Interviewer: What is the target?

Designer: A bacterial transcriptional regulator of the Cro/CI family, possibly just one domain of it.

Interviewer: And the site?

Designer: A largely helical surface with adjoining loops, mostly polar and rich in lysine, with an exposed leucine.

Interviewer: The target sequence is: MPIAVKLGVMMAERNVKSKDLAAYIGITEANLSLLKQGKVKGVRFETLEKICEFLDCEPGDILRIDRRGSSEQTD

The starting design, an 87-residue minibinder, is: MSAEELERLIREMSFETFARVLVLVYPEDAEAIEEFYREYLEALRRGSSEAEEFREFARDERRNLRRKVREGELGAIYEAIEEVLYQ

A model of the two together, with the target as the first chain:
Amino acid sequence: MPIAVKLGVMMAERNVKSKDLAAYIGITEANLSLLKQGKVKGVRFETLEKICEFLDCEPGDILRIDRRGSSEQTD
Amino acid sequence: MSAEELERLIREMSFETFARVLVLVYPEDAEAIEEFYREYLEALRRGSSEAEEFREFARDERRNLRRKVREGELGAIYEAIEEVLYQ
Repeated sequence: MPIAVKLGVMMAERNVKSKDLAAYIGITEANLSLLKQGKVKGVRFETLEKICEFLDCEPGDILRIDRRGSSEQTD
Repeated sequence: MSAEELERLIREMSFETFARVLVLVYPEDAEAIEEFYREYLEALRRGSSEAEEFREFARDERRNLRRKVREGELGAIYEAIEEVLYQ
């Protein structure tokens, strides 16, 4: 089951810019862009903590188990 | 070359060329970028909407690199573009 990354959605909901978030957590904007698209092999707990601090959210708001292959997609 | 010309090149280069530039600018992310571009090509072949994922990534990264150029952070960007385009 792949991990669904909702970082882009959260950033949009909080009106947060990639430049500002990347600077806050100490990663490159390219790395953040890859993370937004789920194209990274992992994320450090420290990075996740800083993301959640900046966005005022929980880790589960950013990372979800994608169960659509075995569950209802509509609704 | 001038900052203005660098911005124009970044804005106008193909996805293939841009992916090659990004690999040089961000060597620590090169494998992920190359894999993403290959996934894009496969999505195009299948006619899959997944192709939009790479387009969005590239759109963000063109904007990011152009901003860095405007701010005077030319070094690695200039070198990567020169390597890919002018060898």

How much of this is measured?

Designer: None: the structures and effects on binding are a prediction model's presumably reasonable guesses.

Interviewer: The first candidate changes the binder's Ala32 to Met and Glu53 to Ala. What happens?

Designer: The pair is predicted to be helpful. Ala32, in helix 3, hardly reaches the target, while the longer methionine rests against target Leu34, Val40 and Lys41. In helix 4, Ala53 gives up a salt bridge to target Lys39. The added hydrophobic contact may outweigh that loss, though neither swap is isolated. Both carry forward.

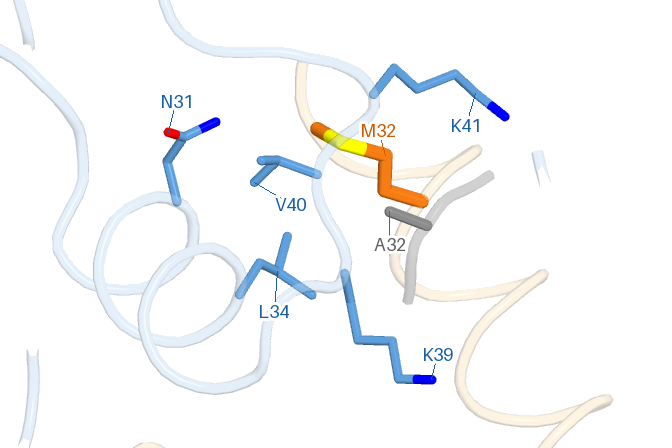
Ala32 to Met near target Leu34, Val40 and Lys41, with the old side chain gray, the new one orange and target residues blue. Each close-up shows one of several predicted models, with close polar atoms joined by dashes; the discussion ignores those that don't recur across predictions.

Interviewer: What about Phe15 to Asn with Ala19 to Val?

Designer: These are predicted to be helpful, and join the best design so far. Both sit in helix 2, without steady target contact before or after. Elsewhere, binder Asp29 loses its packing against target Leu34, and binder Glu56 its hydrogen bond to target Gln37. The contacts don't explain the gain.

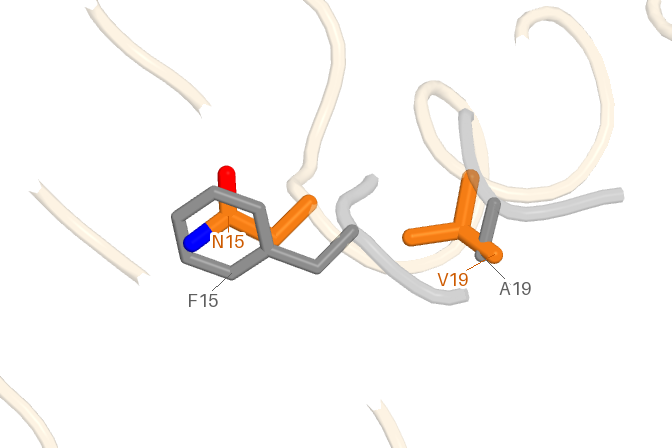
Phe15 to Asn and Ala19 to Val, with no target residue close enough to draw.

Interviewer: Phe36 to Leu with Arg67 to Gln?

Designer: That is predicted to be very harmful. Phe36, in helix 3, lies against target Gln37 and Lys39. Arg67, in helix 4, forms a salt bridge with target Glu29 and leans on target Lys19 despite their like charges. With both the ring and the charge gone, the binder has no reliable placement.

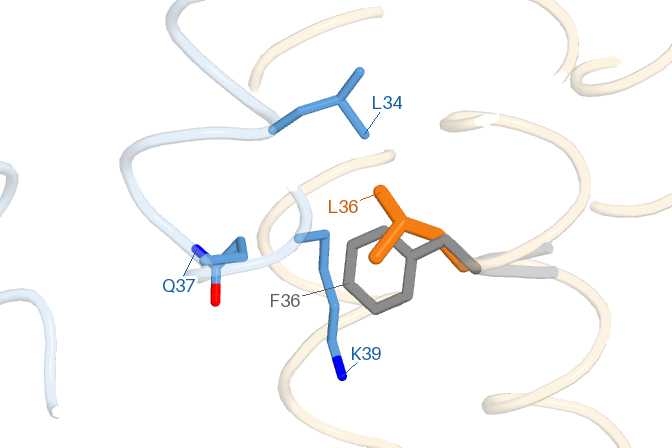
Phe36 to Leu near target Gln37 and Lys39, with the variant laid onto the earlier pose.

Interviewer: Asn64 to Gln with Arg67 to Ile?

Designer: The prediction is very harmful, and the binding geometry becomes uncertain. Asn64, in helix 4, hydrogen-bonds to target Glu29. Glutamine moves the amide farther out and isoleucine cannot form arginine's salt bridge, so both may weaken the hold on that glutamate.

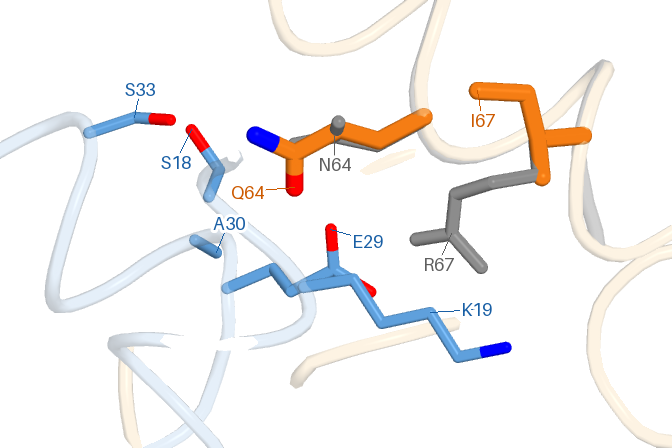
Asn64 to Gln and Arg67 to Ile near target Lys19 and Glu29, overlaid on the earlier pose.

Interviewer: How do Tyr26 to Phe and Lys68 to Glu fare?

Designer: Together they are predicted to be very harmful. Tyr26, in a loop, covers target Thr28 and Ala30, and Lys68, in helix 4, pairs with target Glu29. No dependable pose remains. Reversing that charge could cause repulsion, but the missing tyrosine hydroxyl might matter too.

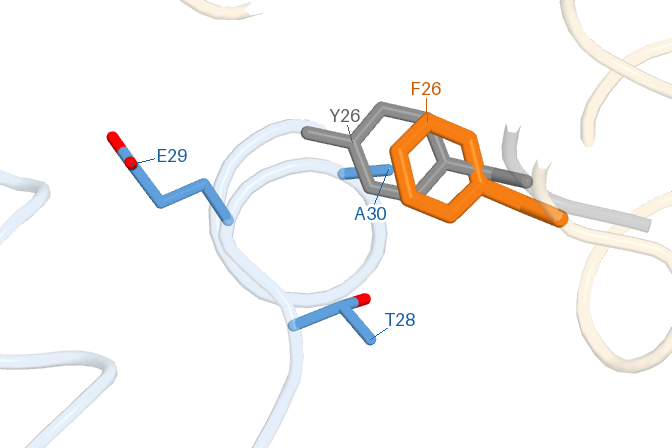
Tyr26 to Phe beside target Thr28, Glu29 and Ala30.

Interviewer: And Tyr26 to His alone?

Designer: This single swap is predicted to be very harmful. Histidine keeps contact with target Ala30 but loses Thr28. Binder Lys68 also loses its salt bridge, although binder Asp29 regains target Leu34. Tyrosine's larger side chain may help seat this edge of the interface.

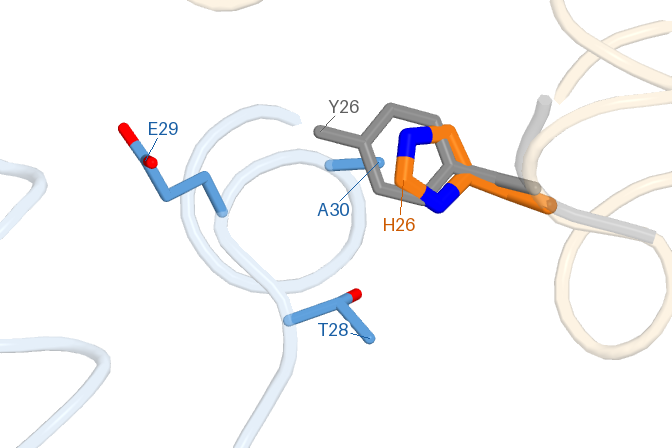
Tyr26 to His beside target Thr28, Glu29 and Ala30.

Interviewer: Asn64 to Asp with Lys68 to Met?

Designer: Very harmful, by prediction. Aspartate puts a negative charge beside target Glu29 where there was a hydrogen bond, and methionine only grazes that residue where lysine made a salt bridge. The damage seems to spread: binder Ile33, Asp60 and Glu61 lose contacts with target Leu34, Lys36 and Ser33, respectively.

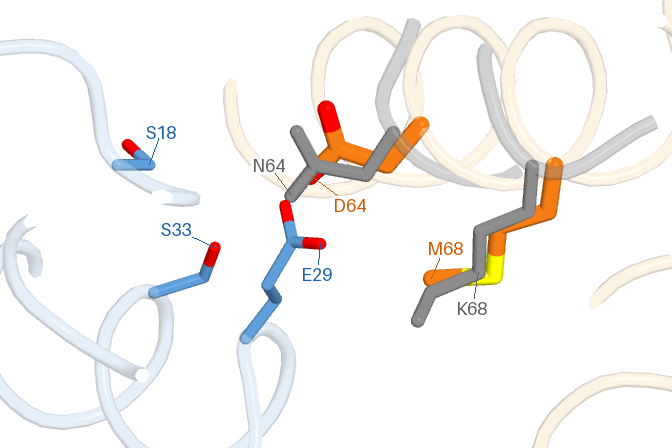
Asn64 to Asp and Lys68 to Met around target Glu29.

Interviewer: What of Met32 to Arg and Ile33 to Thr?

Designer: They are predicted to be very harmful, leaving the binder's position unresolved. Both original helix 3 residues touch target Leu34, and Met32 also meets target Val40. Threonine offers less hydrophobic surface, and arginine may be repelled by the target's nearby lysines.

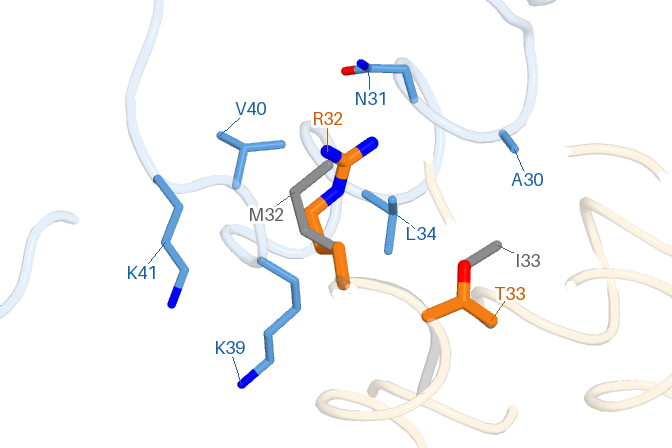
Met32 to Arg and Ile33 to Thr near target Leu34, Val40 and Lys41, overlaid on the earlier pose.

Interviewer: Asp29 to Glu with Met32 to Asp?

Designer: This candidate is predicted to be harmless, about level with the best design so far, which stays in place. Asp29, in helix 3, hydrogen-bonds to target Thr28 and Asn31. Glutamate drops those bonds but packs against target Asn31 and Leu34, while Asp32 only brushes the surface methionine covered. Perhaps the glutamate compensates, or the extra negative charge suits the target's lysines. Evidently methionine is not indispensable.

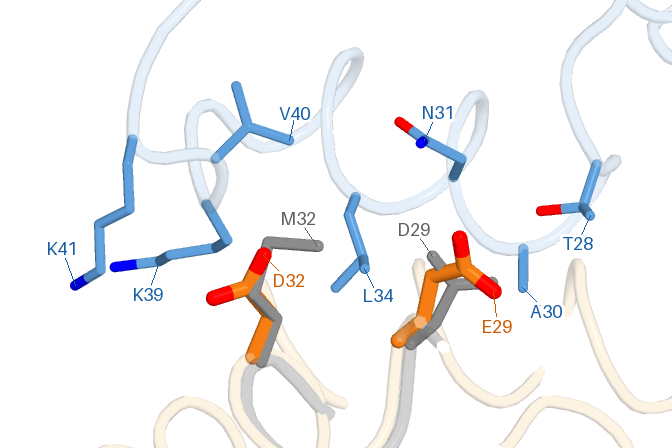
Asp29 to Glu and Met32 to Asp near target Asn31, Leu34 and Lys41.

Interviewer: Met32 to Ala with Phe36 to Leu?

Designer: The combination is predicted to be very harmful, with no trustworthy pose. Both side chains shrink, presumably reducing cover over target Leu34, Val40, Gln37 and Lys39. The starting design had Ala32, so I suspect the lost ring more.

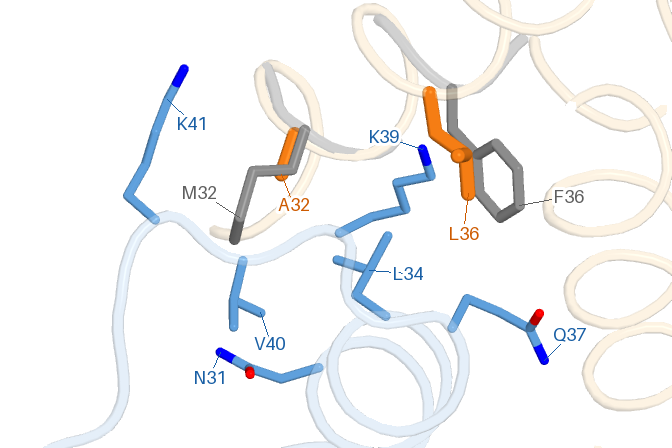
Met32 to Ala and Phe36 to Leu near target Leu34, Gln37, Lys39 and Val40.

Interviewer: Glu28 to Ser with Met32 to Tyr?

Designer: These are predicted to be very harmful as well, and the docking is unclear. Glu28, in helix 3, only skims target Thr28. A rigid tyrosine may fit poorly against target Leu34 and Val40 where flexible methionine can adapt, but serine could share the blame.

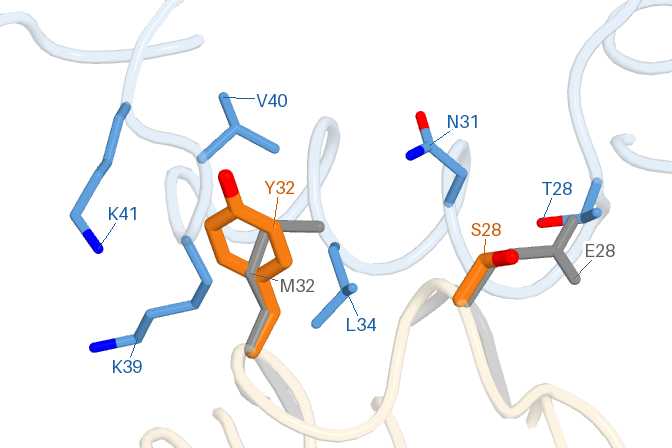
Glu28 to Ser and Met32 to Tyr near target Thr28, Leu34 and Val40.

Interviewer: How about Asp60 to Trp and Asn64 to Lys?

Designer: That candidate is predicted to be very harmful. Asp60, in helix 4, forms a salt bridge with target Lys36, which bulky, neutral tryptophan cannot replace. Lysine might seem a good match for target Glu29, yet no convincing pose emerges. With binder Arg67 and Lys68 already there, it may crowd the positive charges.

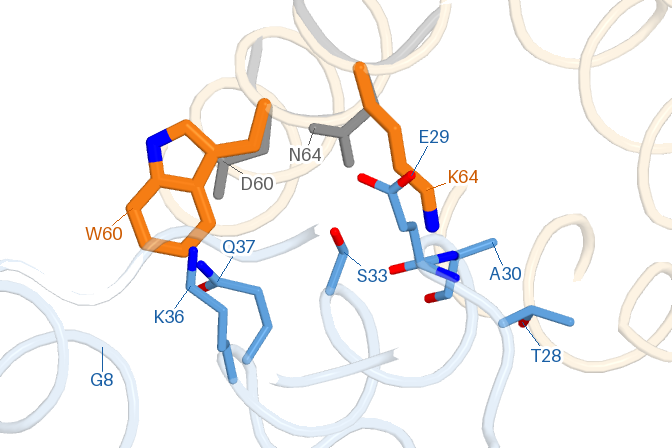
Asp60 to Trp and Asn64 to Lys near target Glu29 and Lys36, overlaid on the earlier pose.

Interviewer: Phe36 to Met with Glu56 to Arg?

Designer: The predicted effect is very harmful, without a settled placement. Methionine lacks the flat face that phenylalanine presents to target Gln37 and Lys39. Glu56, in helix 4, makes only glancing contact with target Gln37, but arginine reverses its charge near a lysine-rich surface.

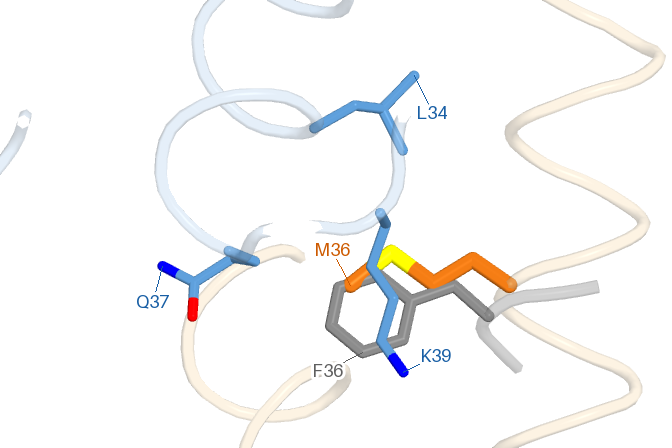
Phe36 to Met beside target Leu34, Gln37 and Lys39.

Interviewer: Asp29 to Lys with Glu56 to Arg?

Designer: This pair is predicted to be very harmful. The binder adopts a different pose, in which neither new residue steadily contacts the target, so Asp29's hydrogen bonds are gone. Turning two acids into bases plausibly works against the target's lysines.

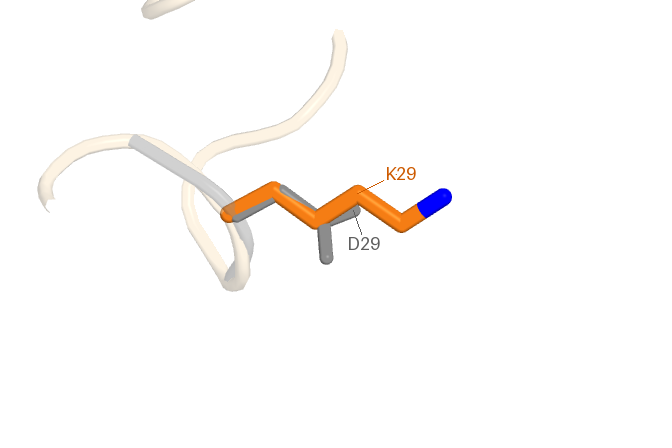
Asp29 to Lys, with the old binder laid onto the new pose and no target residue near enough to draw.

Interviewer: Glu56 to Ile with Glu71 to Leu?

Designer: They are predicted to be very harmful. Isoleucine just grazes target Gln37, as glutamate did. The clearer change is at Glu71 in helix 4, whose salt bridge to target Lys19 vanishes, with leucine making no lasting contact. That loss is the likelier cause.

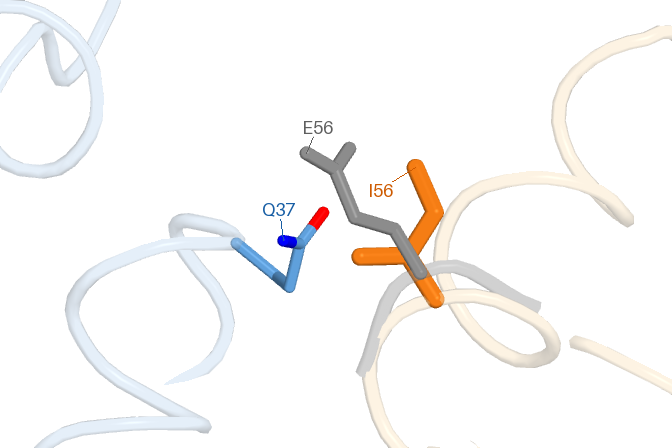
Glu56 to Ile beside target Gln37.

Interviewer: And Phe36 to Leu by itself?

Designer: Even alone it is predicted to be very harmful, and the binder cannot be placed reliably. This swap could therefore account for both earlier candidates containing it. Leucine is hydrophobic too, so the ring's size and shape against target Gln37 and Lys39 seem to be what matters.

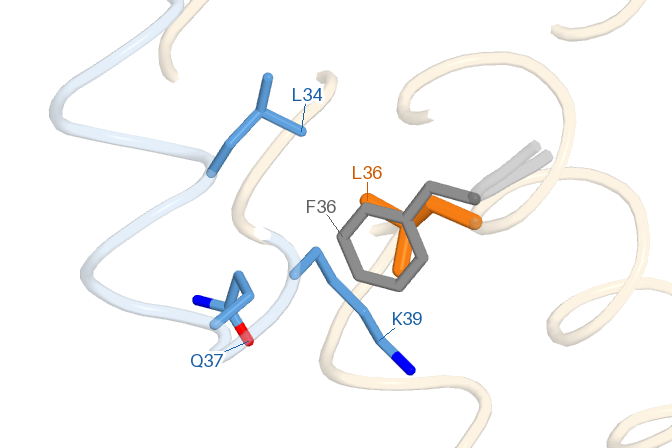
Phe36 to Leu beside target Leu34, Gln37 and Lys39.

Interviewer: What does Glu61 to Asn do?

Designer: It is predicted to be helpful, and it is kept. Glu61, in helix 4, packs against target Ala30 and Ser33 and hydrogen-bonds to the serine. Asparagine retains only the hydrogen bond. Meanwhile, binder Asp60 gains a hydrogen bond to target Ser33, and binder Glu56 recovers its bond to target Gln37. The shorter, neutral side chain may let the helix settle more favorably.

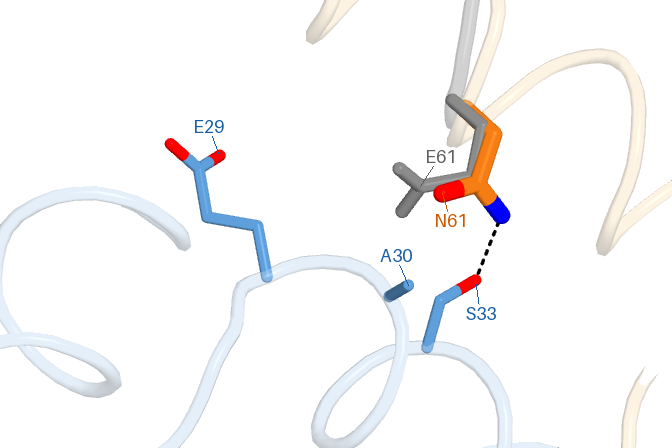
Glu61 to Asn near target Glu29, Ala30 and Ser33.

Interviewer: Which design is best overall?

Designer: That one, combining Phe15 to Asn, Ala19 to Val, Ala32 to Met, Glu53 to Ala and Glu61 to Asn. It is predicted to be far better than the start, with a confidently modelled interface. Its sequence is: MSAEELERLIREMSNETFVRVLVLVYPEDAEMIEEFYREYLEALRRGSSEAEAFREFARDNRRNLRRKVREGELGAIYEAIEEVLYQ

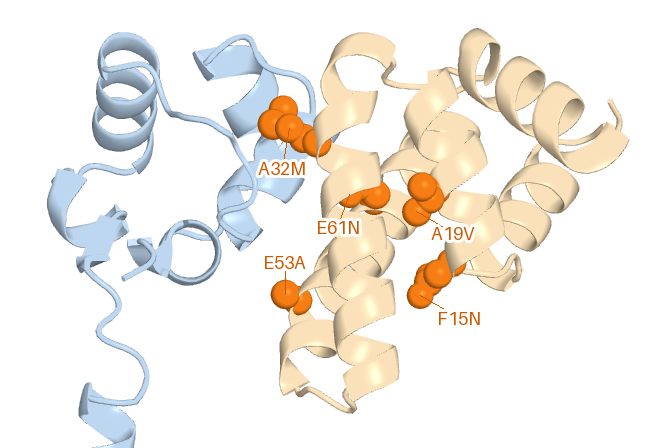
The whole final complex, target pale blue and binder pale orange, with side chains that differ from the start as orange spheres.

Interviewer: So what does this target want from a binder?

Designer: The predictions favor two aromatic anchors: Phe36 against target Gln37 and Lys39, and Tyr26 over target Thr28 and Ala30. A short amide, Asn61, suits target Ser33. Single swaps support those three choices.

The rest is less certain, coming from paired swaps or contacts alone. Binder Met32 and Phe57 cover target Leu34, though position 32 tolerates aspartate alongside binder Glu29. Binder Asn64, Arg67 and Lys68 surround target Glu29. The binder's acidic Glu39, Asp60 and Glu71 meet target Lys39, Lys36 and Lys19, respectively, while its Asp29 and Glu56 add hydrogen bonds.

The predictions argue against shrinking the aromatic anchors, putting positive charge at binder positions 29, 32 or 56, placing acids right beside target Glu29, or trading these salt bridges for hydrophobic side chains.